The target is tropinone reductase I.

Target sequence: MALNFESPYHLSQLAYPLFKASQIGTIVSISAVAGYMACDVGSVYGPAKGAINQLVKNLACEWAKDNIRVNGVAPGAIFTPLTQNAFIDEKISKGVNARIPLGRPGLPNEVSSVVTFLCLPTASYVTGQTVIVDGGFSINAFIPF

Starting minibinder sequence: MYKITLAGMEFILPAIKDSKGRPTAIFLFDDDGSSMLVIRYNKKGELELLITNDEDATVEKIN

Predicted starting complex, target first:
Amino acid sequence: MALNFESPYHLSQLAYPLFKASQIGTIVSISAVAGYMACDVGSVYGPAKGAINQLVKNLACEWAKDNIRVNGVAPGAIFTPLTQNAFIDEKISKGVNARIPLGRPGLPNEVSSVVTFLCLPTASYVTGQTVIVDGGFSINAFIPF
Amino acid sequence: MYKITLAGMEFILPAIKDSKGRPTAIFLFDDDGSSMLVIRYNKKGELELLITNDEDATVEKIN
């Protein structure tokens, strides 16, 4: 039967005995960043995050008794070696930047810092949450004329 | 400091020590689960890779 079937759930189940043995654990689900930034950014927020957000919530509730926290990080447009050529394209970069309240794509370390925070003991009361790291893109409904 | 590579992405994590040397397991993967790793801090605070399905995934100590 498919190792790829519901892969984040299956992989989390494989890791569970290791986390239980350590008596502390954290799981961070990260949306794939490569290739995302070259597409219609309007299709990224909302629908794709709904299924992952629910899995994160379900596992967080189920595994809290074992001191396992489960969270997610949903990056927006991130300037990476894979995306840099698309971002250099003036049409694409102007369109993307105009829709981002912070006015620019994010940097890899702006995503990895959030992942790090979620993995550290300083985040010990944070579970079942998905943090959107997108410069405000997903909450920007205003389109000026 | 440790550099983690997973699915072509790079993450920088510090050395982390919990109180009393208790190990911490950290598990990162992308949305579709095509790339996953399980990492752990040992009692010395060193980060080690335990499991991955990504042949290019690495955990490397850096300055």

All structures and outcomes here are computed predictions, and nothing has been measured in a lab.

## Candidate 1

What do M9L and I26K do to the starting binder?

Result: Predicted affinity decreases, so both are dropped. Binder Leu9 reaches target Val33, but Lys26 loses isoleucine's contact with target Thr26 while keeping Cys119. A charge may suit this uncharged patch poorly.

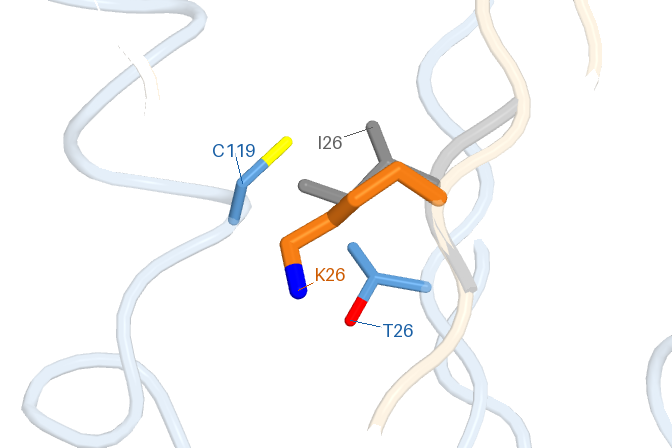
I26K beside target Thr26 and Cys119, with the old side chain gray, the new one orange and target residues blue. Here and below, any dashes link polar atoms that lie close in one sampled model; some don't hold up in repeat predictions, and the text doesn't count them.

## Candidate 2

How does the starting binder fare with L13F and G33D?

Result: It is predicted to bind better, and this becomes the working design. Binder Leu13 touches only target Thr116, whereas the larger Phe13 ring also covers Cys119 and Leu120. Binder Asp33, in a loop, just grazes target Asn4. Added nonpolar contact is a plausible cause, though the pose shifts and neither mutation is tested alone.

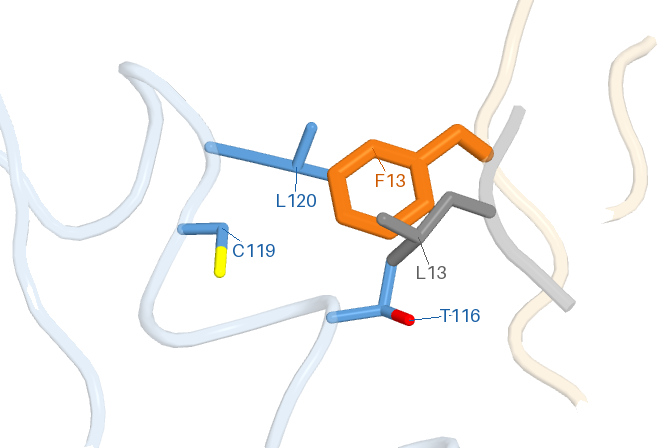
L13F with target Thr116, Cys119 and Leu120.

## Candidate 3

What follows from M9I and F29L?

Result: Predicted affinity is about the same, and neither is kept. Binder Leu29 retains phenylalanine's contacts with target Pro8, Ser29 and Ile52, suggesting that a ring is dispensable here. Binder position 9 has little contact either way.

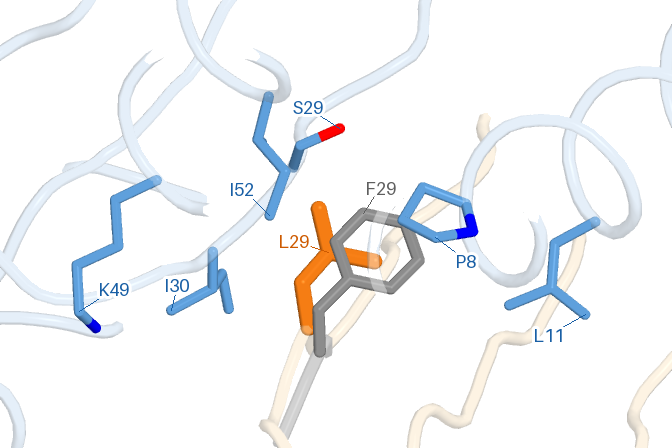
F29L among target Pro8, Ser29, Ile30 and Ile52.

## Candidate 4

What happens with A25T and F27M in the binder's third strand?

Result: The candidate comes out ahead in the prediction and becomes the working design. Binder Thr25 stays against target Phe19 and, unlike alanine, hydrogen-bonds to Ser22. Flexible binder Met27 keeps target Leu11, Ser12 and Ile27 and trades Ser29 for Phe19. The pose shifts, with these binder residues now pairing with the target backbone at Ile24, Thr26 and Val28.

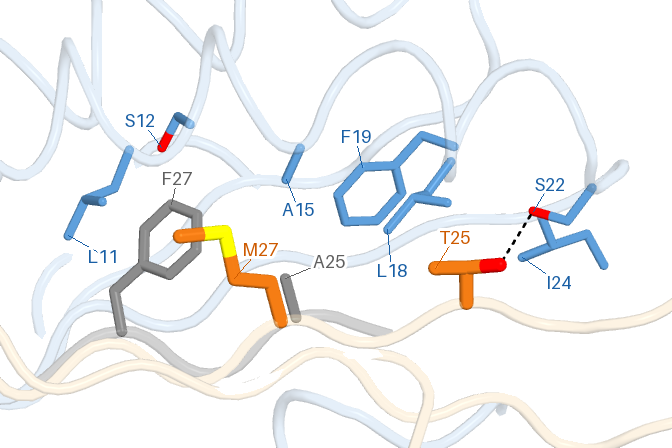
F27M and A25T near target Leu11, Phe19 and Ser22, with the old binder laid onto the new pose.

## Candidate 5

How do F29R and D30Y compare with the working design?

Result: They come out roughly level in the prediction and are set aside. Binder Arg29 keeps its backbone hydrogen bonds but loses target Ser7, Pro8 and Leu11, while binder Tyr30 settles against target Ile30 and Ala32 in a shifted pose. Loss and gain may cancel.

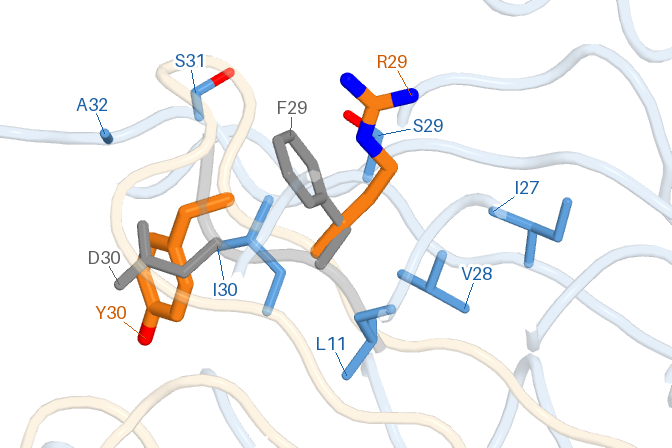
F29R and D30Y with target Leu11, Ser29, Ile30 and Ala32.

## Candidate 6

What is the effect of M9E and L28N?

Result: Predicted affinity decreases sharply, so the working design stays. Binder Glu9 loses methionine's contact with target Ile30, binder Asn28 loses leucine's with target Val28, and the pose moves. Polar groups are probably poor partners for these hydrocarbon side chains.

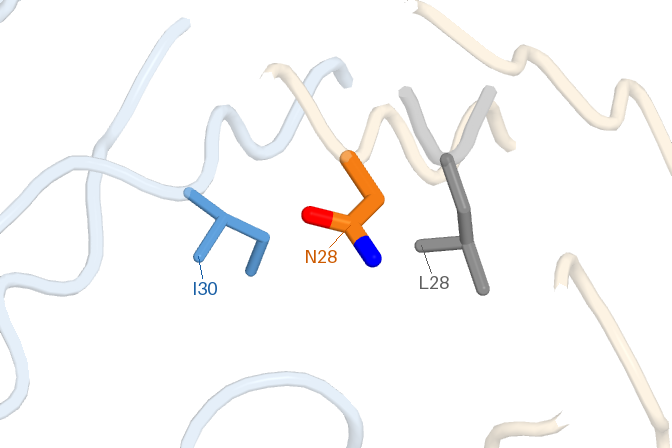
L28N near target Ile30, with the old binder laid onto the new pose.

## Candidate 7

What about R22N and D32V, in the binder's loops?

Result: Predicted binding is essentially unchanged, and neither is adopted. Binder position 22 still touches target Gln23, and position 32 still touches target Ala32. These contacts seem tolerant of different chemistry.

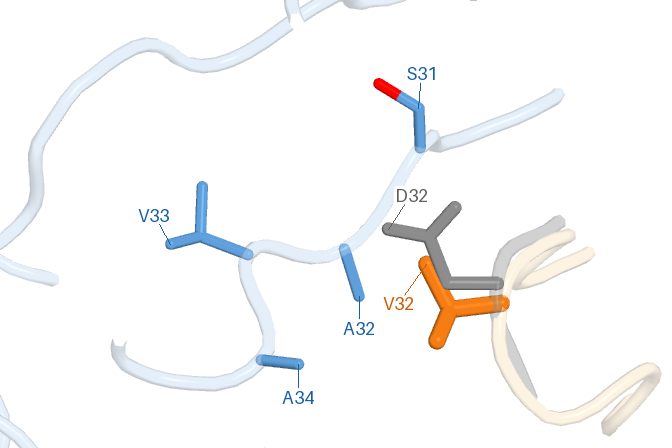
D32V beside target Ser31, Ala32 and Val33.

## Candidate 8

Where do I12F and R40K leave the binder?

Result: It comes out behind in the prediction, and both are discarded. Binder position 12 only brushes target Thr116 with either residue. In the binder's fourth strand, Lys40 loses arginine's hydrogen bond to the backbone of target Leu18, perhaps because lysine has less reach.

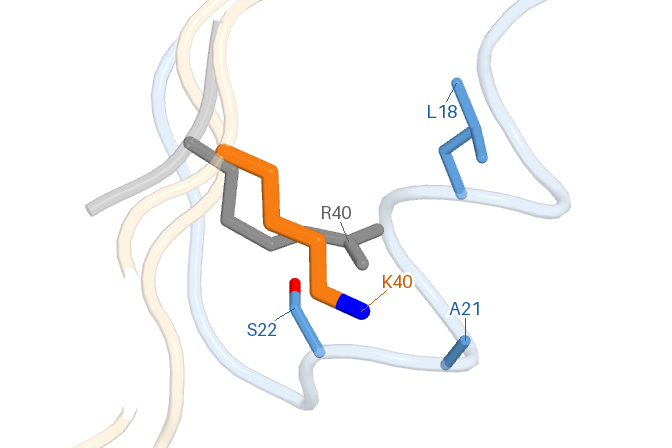
R40K with target Leu18, Ala21 and Ser22.

## Candidate 9

What do R22Q and L28F bring?

Result: The candidate is predicted to bind far worse and is dropped. Binder Gln22 loses target Gln23, and Phe28 meets target Ile30 instead of Val28. The pose shifts, and binder Asp31 loses its backbone hydrogen bond to target Ile30. The ring may be too bulky for leucine's place.

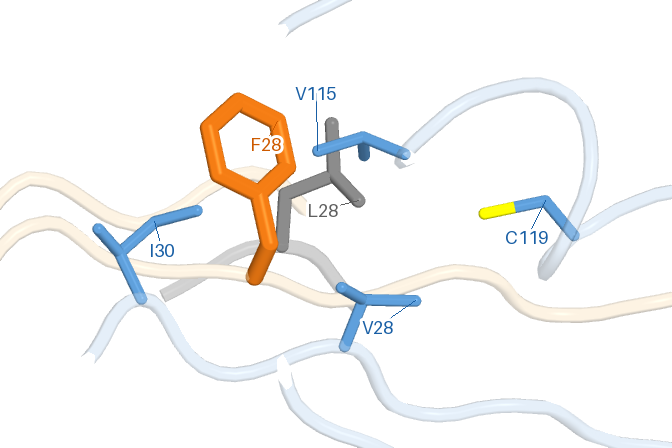
L28F among target Val28, Ile30, Val115 and Cys119.

## Candidate 10

How does the binder respond to F11H and M27L?

Result: Predicted affinity decreases, and neither is carried forward. In a shifted pose, His11 in the binder's second strand loses phenylalanine's contact with target Ile30, and binder Leu27 loses target Leu11. A more polar ring and a shorter chain may each cover less nonpolar surface.

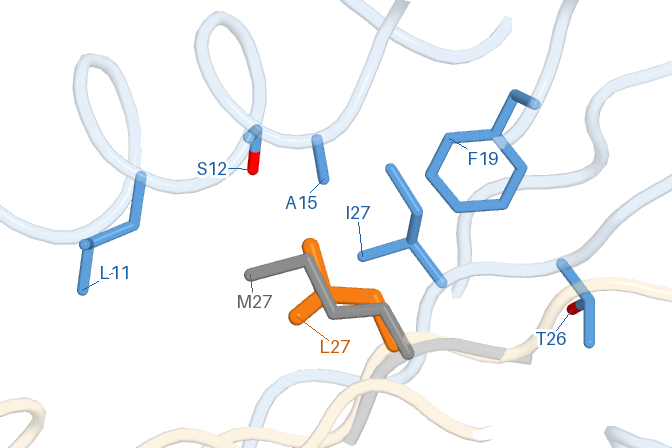
M27L with target Leu11, Ser12, Phe19 and Ile27.

## Candidate 11

What comes of pairing M27I with F29L?

Result: The pair is predicted to bind worse and is not kept. Binder Ile27 exchanges target Leu11 and Ser12 for Ala15, while binder Leu29 exchanges target Ser7 for Ile27. Since F29L appears tolerated in candidate 3, M27I is the likelier cause.

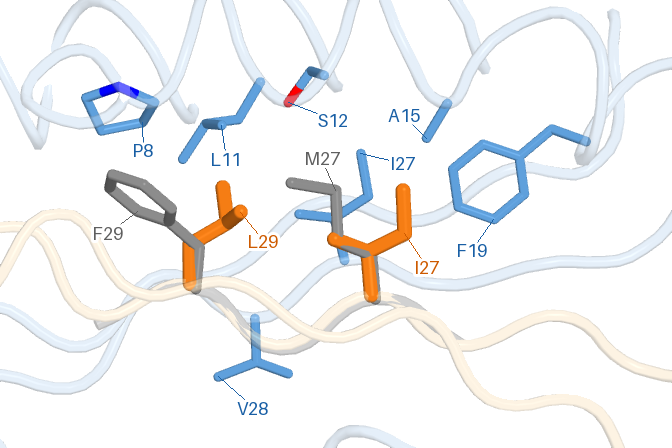
F29L and M27I near target Pro8, Leu11, Ala15 and Phe19.

## Candidate 12

What if the binder takes F13R and M27Q?

Result: It comes out far behind in the prediction, so the working design stands. No reliable pose emerges, so new contacts cannot explain the result. Both mutations put polar groups where binder Phe13 and Met27 supply nonpolar packing, which may be the cost.

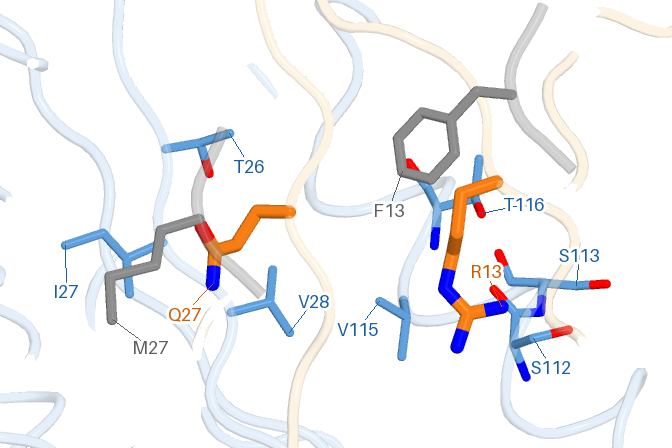
M27Q and F13R near target Ile27 and Thr116, with the variant laid onto the earlier design's pose.

## Candidate 13

How does F11H fare alongside M27V?

Result: Predicted affinity decreases, and both are left out. Binder His11 again misses target Ile30. Binder Val27 touches target Ala15 but loses Leu11 and Ser12, suggesting that short, branched side chains lack methionine's span.

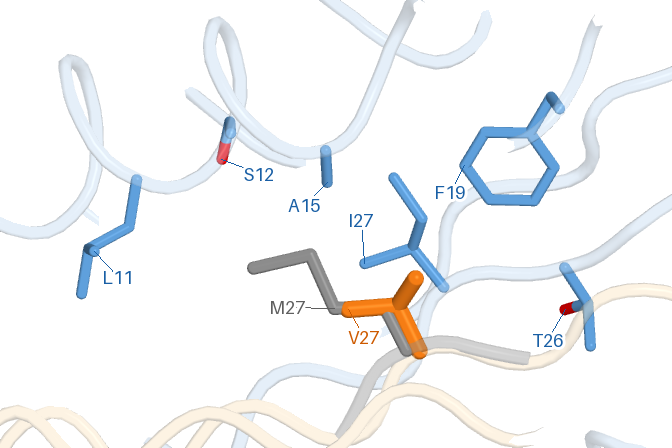
M27V with target Leu11, Ser12, Ala15 and Phe19.

## Candidate 14

What changes with F13S and T24W?

Result: The binder is predicted to bind much worse, and neither is retained. Small, polar binder Ser13 gives up target Thr116 and Cys119. Binder Trp24 keeps target Ile24 and adds Pro121, which apparently cannot offset the missing phenylalanine.

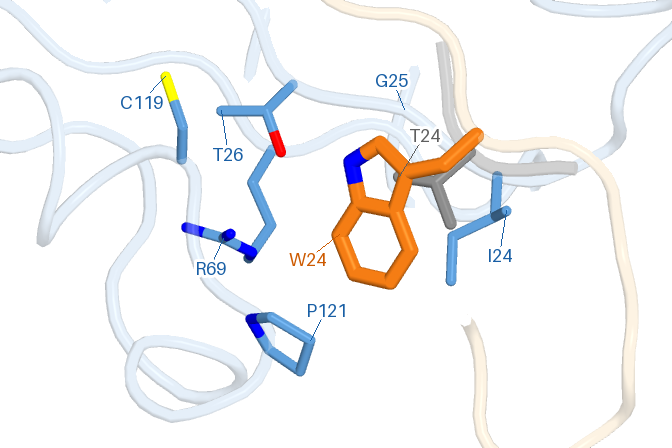
T24W near target Ile24, Cys119 and Pro121.

## Candidate 15

How do P14D and Y41L turn out?

Result: They come out behind in the prediction and are dropped. Asp14, in a binder loop, loses proline's contact with target Leu120, and binder Leu41 loses tyrosine's faint touch there. A carboxylate is probably a poor neighbor for that leucine.

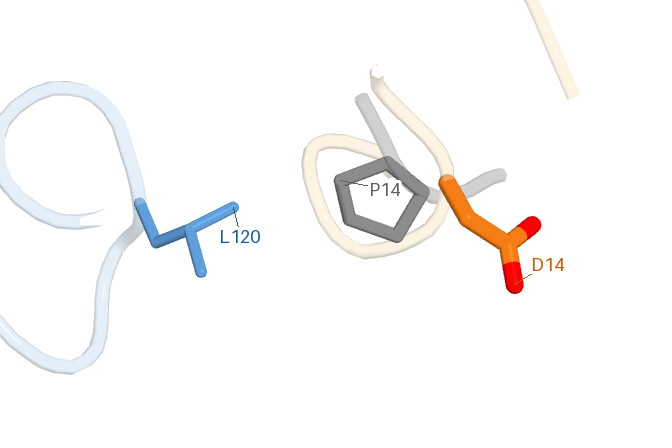
P14D beside target Leu120.

## Candidate 16

What happens with P23K and D30F?

Result: Predicted affinity increases, and both join the working design. Binder Lys23 forms a backbone hydrogen bond with target Gln23, possibly because replacing proline frees the loop and supplies an amide hydrogen. Binder Phe30 rests against nonpolar target Ile30, which aspartate only skims. Either mutation could contribute.

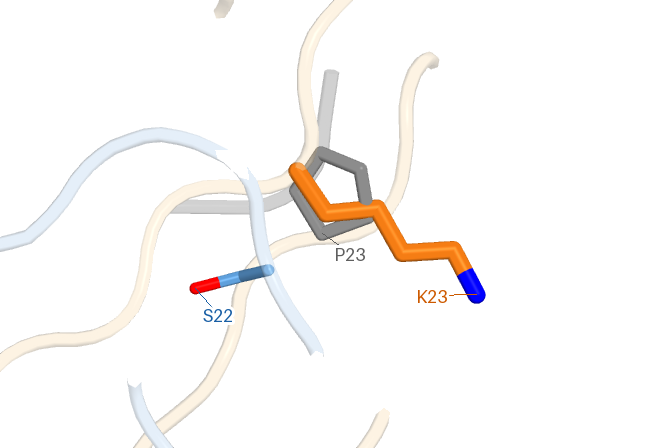
P23K near target Ser22.

## Candidate 17

What does restoring starting residues with T25A and M27F do?

Result: The candidate is predicted to bind worse, so binder Thr25 and Met27 stay. Binder Ala25 loses hydrogen bonds to target Ser22 and Ile24. Binder Phe27 loses target Ala15 and Phe19, along with backbone pairing to Thr26. This supports the value of the pair introduced in candidate 4.

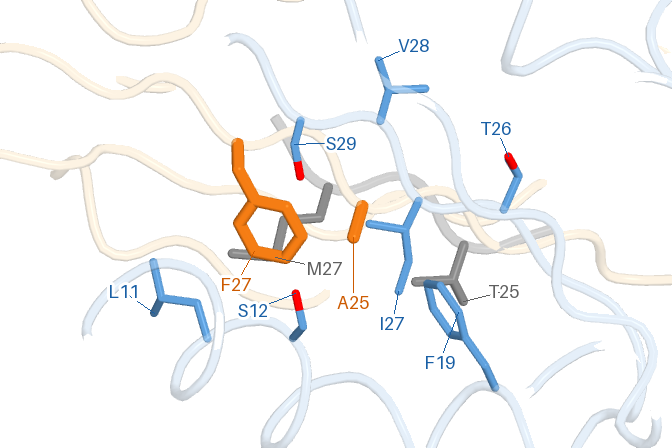
M27F and T25A near target Leu11, Phe19 and Thr26, with the old binder laid onto the new pose.

## Candidate 18

What is the outcome of E10L and F11W?

Result: Predicted affinity decreases, and the working design is unchanged. Binder Leu10 loses the backbone hydrogen bond that Glu10 makes to target Ser112. Binder Trp11 keeps target Ile30, Ser112 and Val115, though its bulk may nudge the strand.

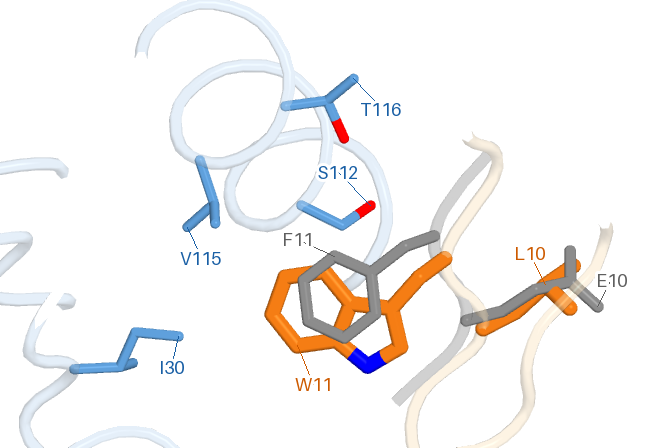
F11W and E10L with target Ile30, Ser112 and Val115.

## Candidate 19

How does the binder do with F11D and F30L?

Result: It falls far behind in the prediction, and neither is kept. Binder Leu30 still touches target Ile30, but binder Asp11 no longer does. Replacing a nonpolar ring with a charge beside target Val115 is the likelier cause.

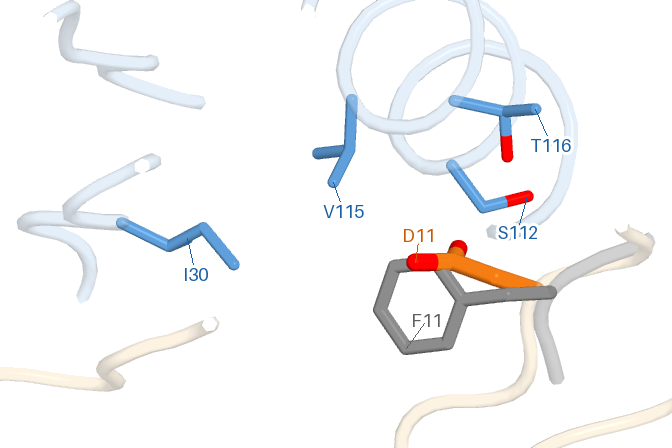
F11D with target Ile30, Ser112 and Val115.

## What does this target want from a binder?

The best design overall is candidate 16, carrying L13F, P23K, A25T, F27M, D30F and G33D. It is predicted to bind far better than the start, with a confidently modelled interface.

Final sequence: MYKITLAGMEFIFPAIKDSKGRKTTIMLFFDDDSSMLVIRYNKKGELELLITNDEDATVEKIN

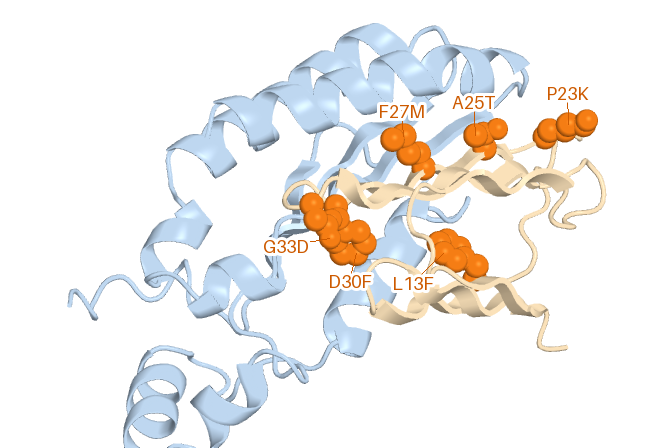
The final complex, with the target pale blue, the binder pale orange and side chains that differ from the start as orange spheres.

The predictions favor a binder whose third strand and flanking loops pair with the target backbone from Gln23 to Ile30. Along that strand, they favor binder Thr25, hydrogen-bonded to target Ser22, together with flexible Met27, spanning target Leu11, Ala15 and Phe19. Binder Ile26 and Leu28 supply aliphatic packing, and position 29 appears to accept phenylalanine or leucine. Binder Phe30 against target Ile30 is favored together with Lys23.

On the binder's second strand, the predictions favor Phe11 against target Ile30 and Val115, and Phe13 against target Thr116 and Cys119. Binder Pro14 and Arg40 also seem worth keeping.

They disfavor designs with polar or charged replacements at binder positions 11, 13, 14, 26, 27 or 28, branched side chains at 27, or extra bulk at 11 or 28. Because the mutations come in pairs, these preferences for single positions remain inferences.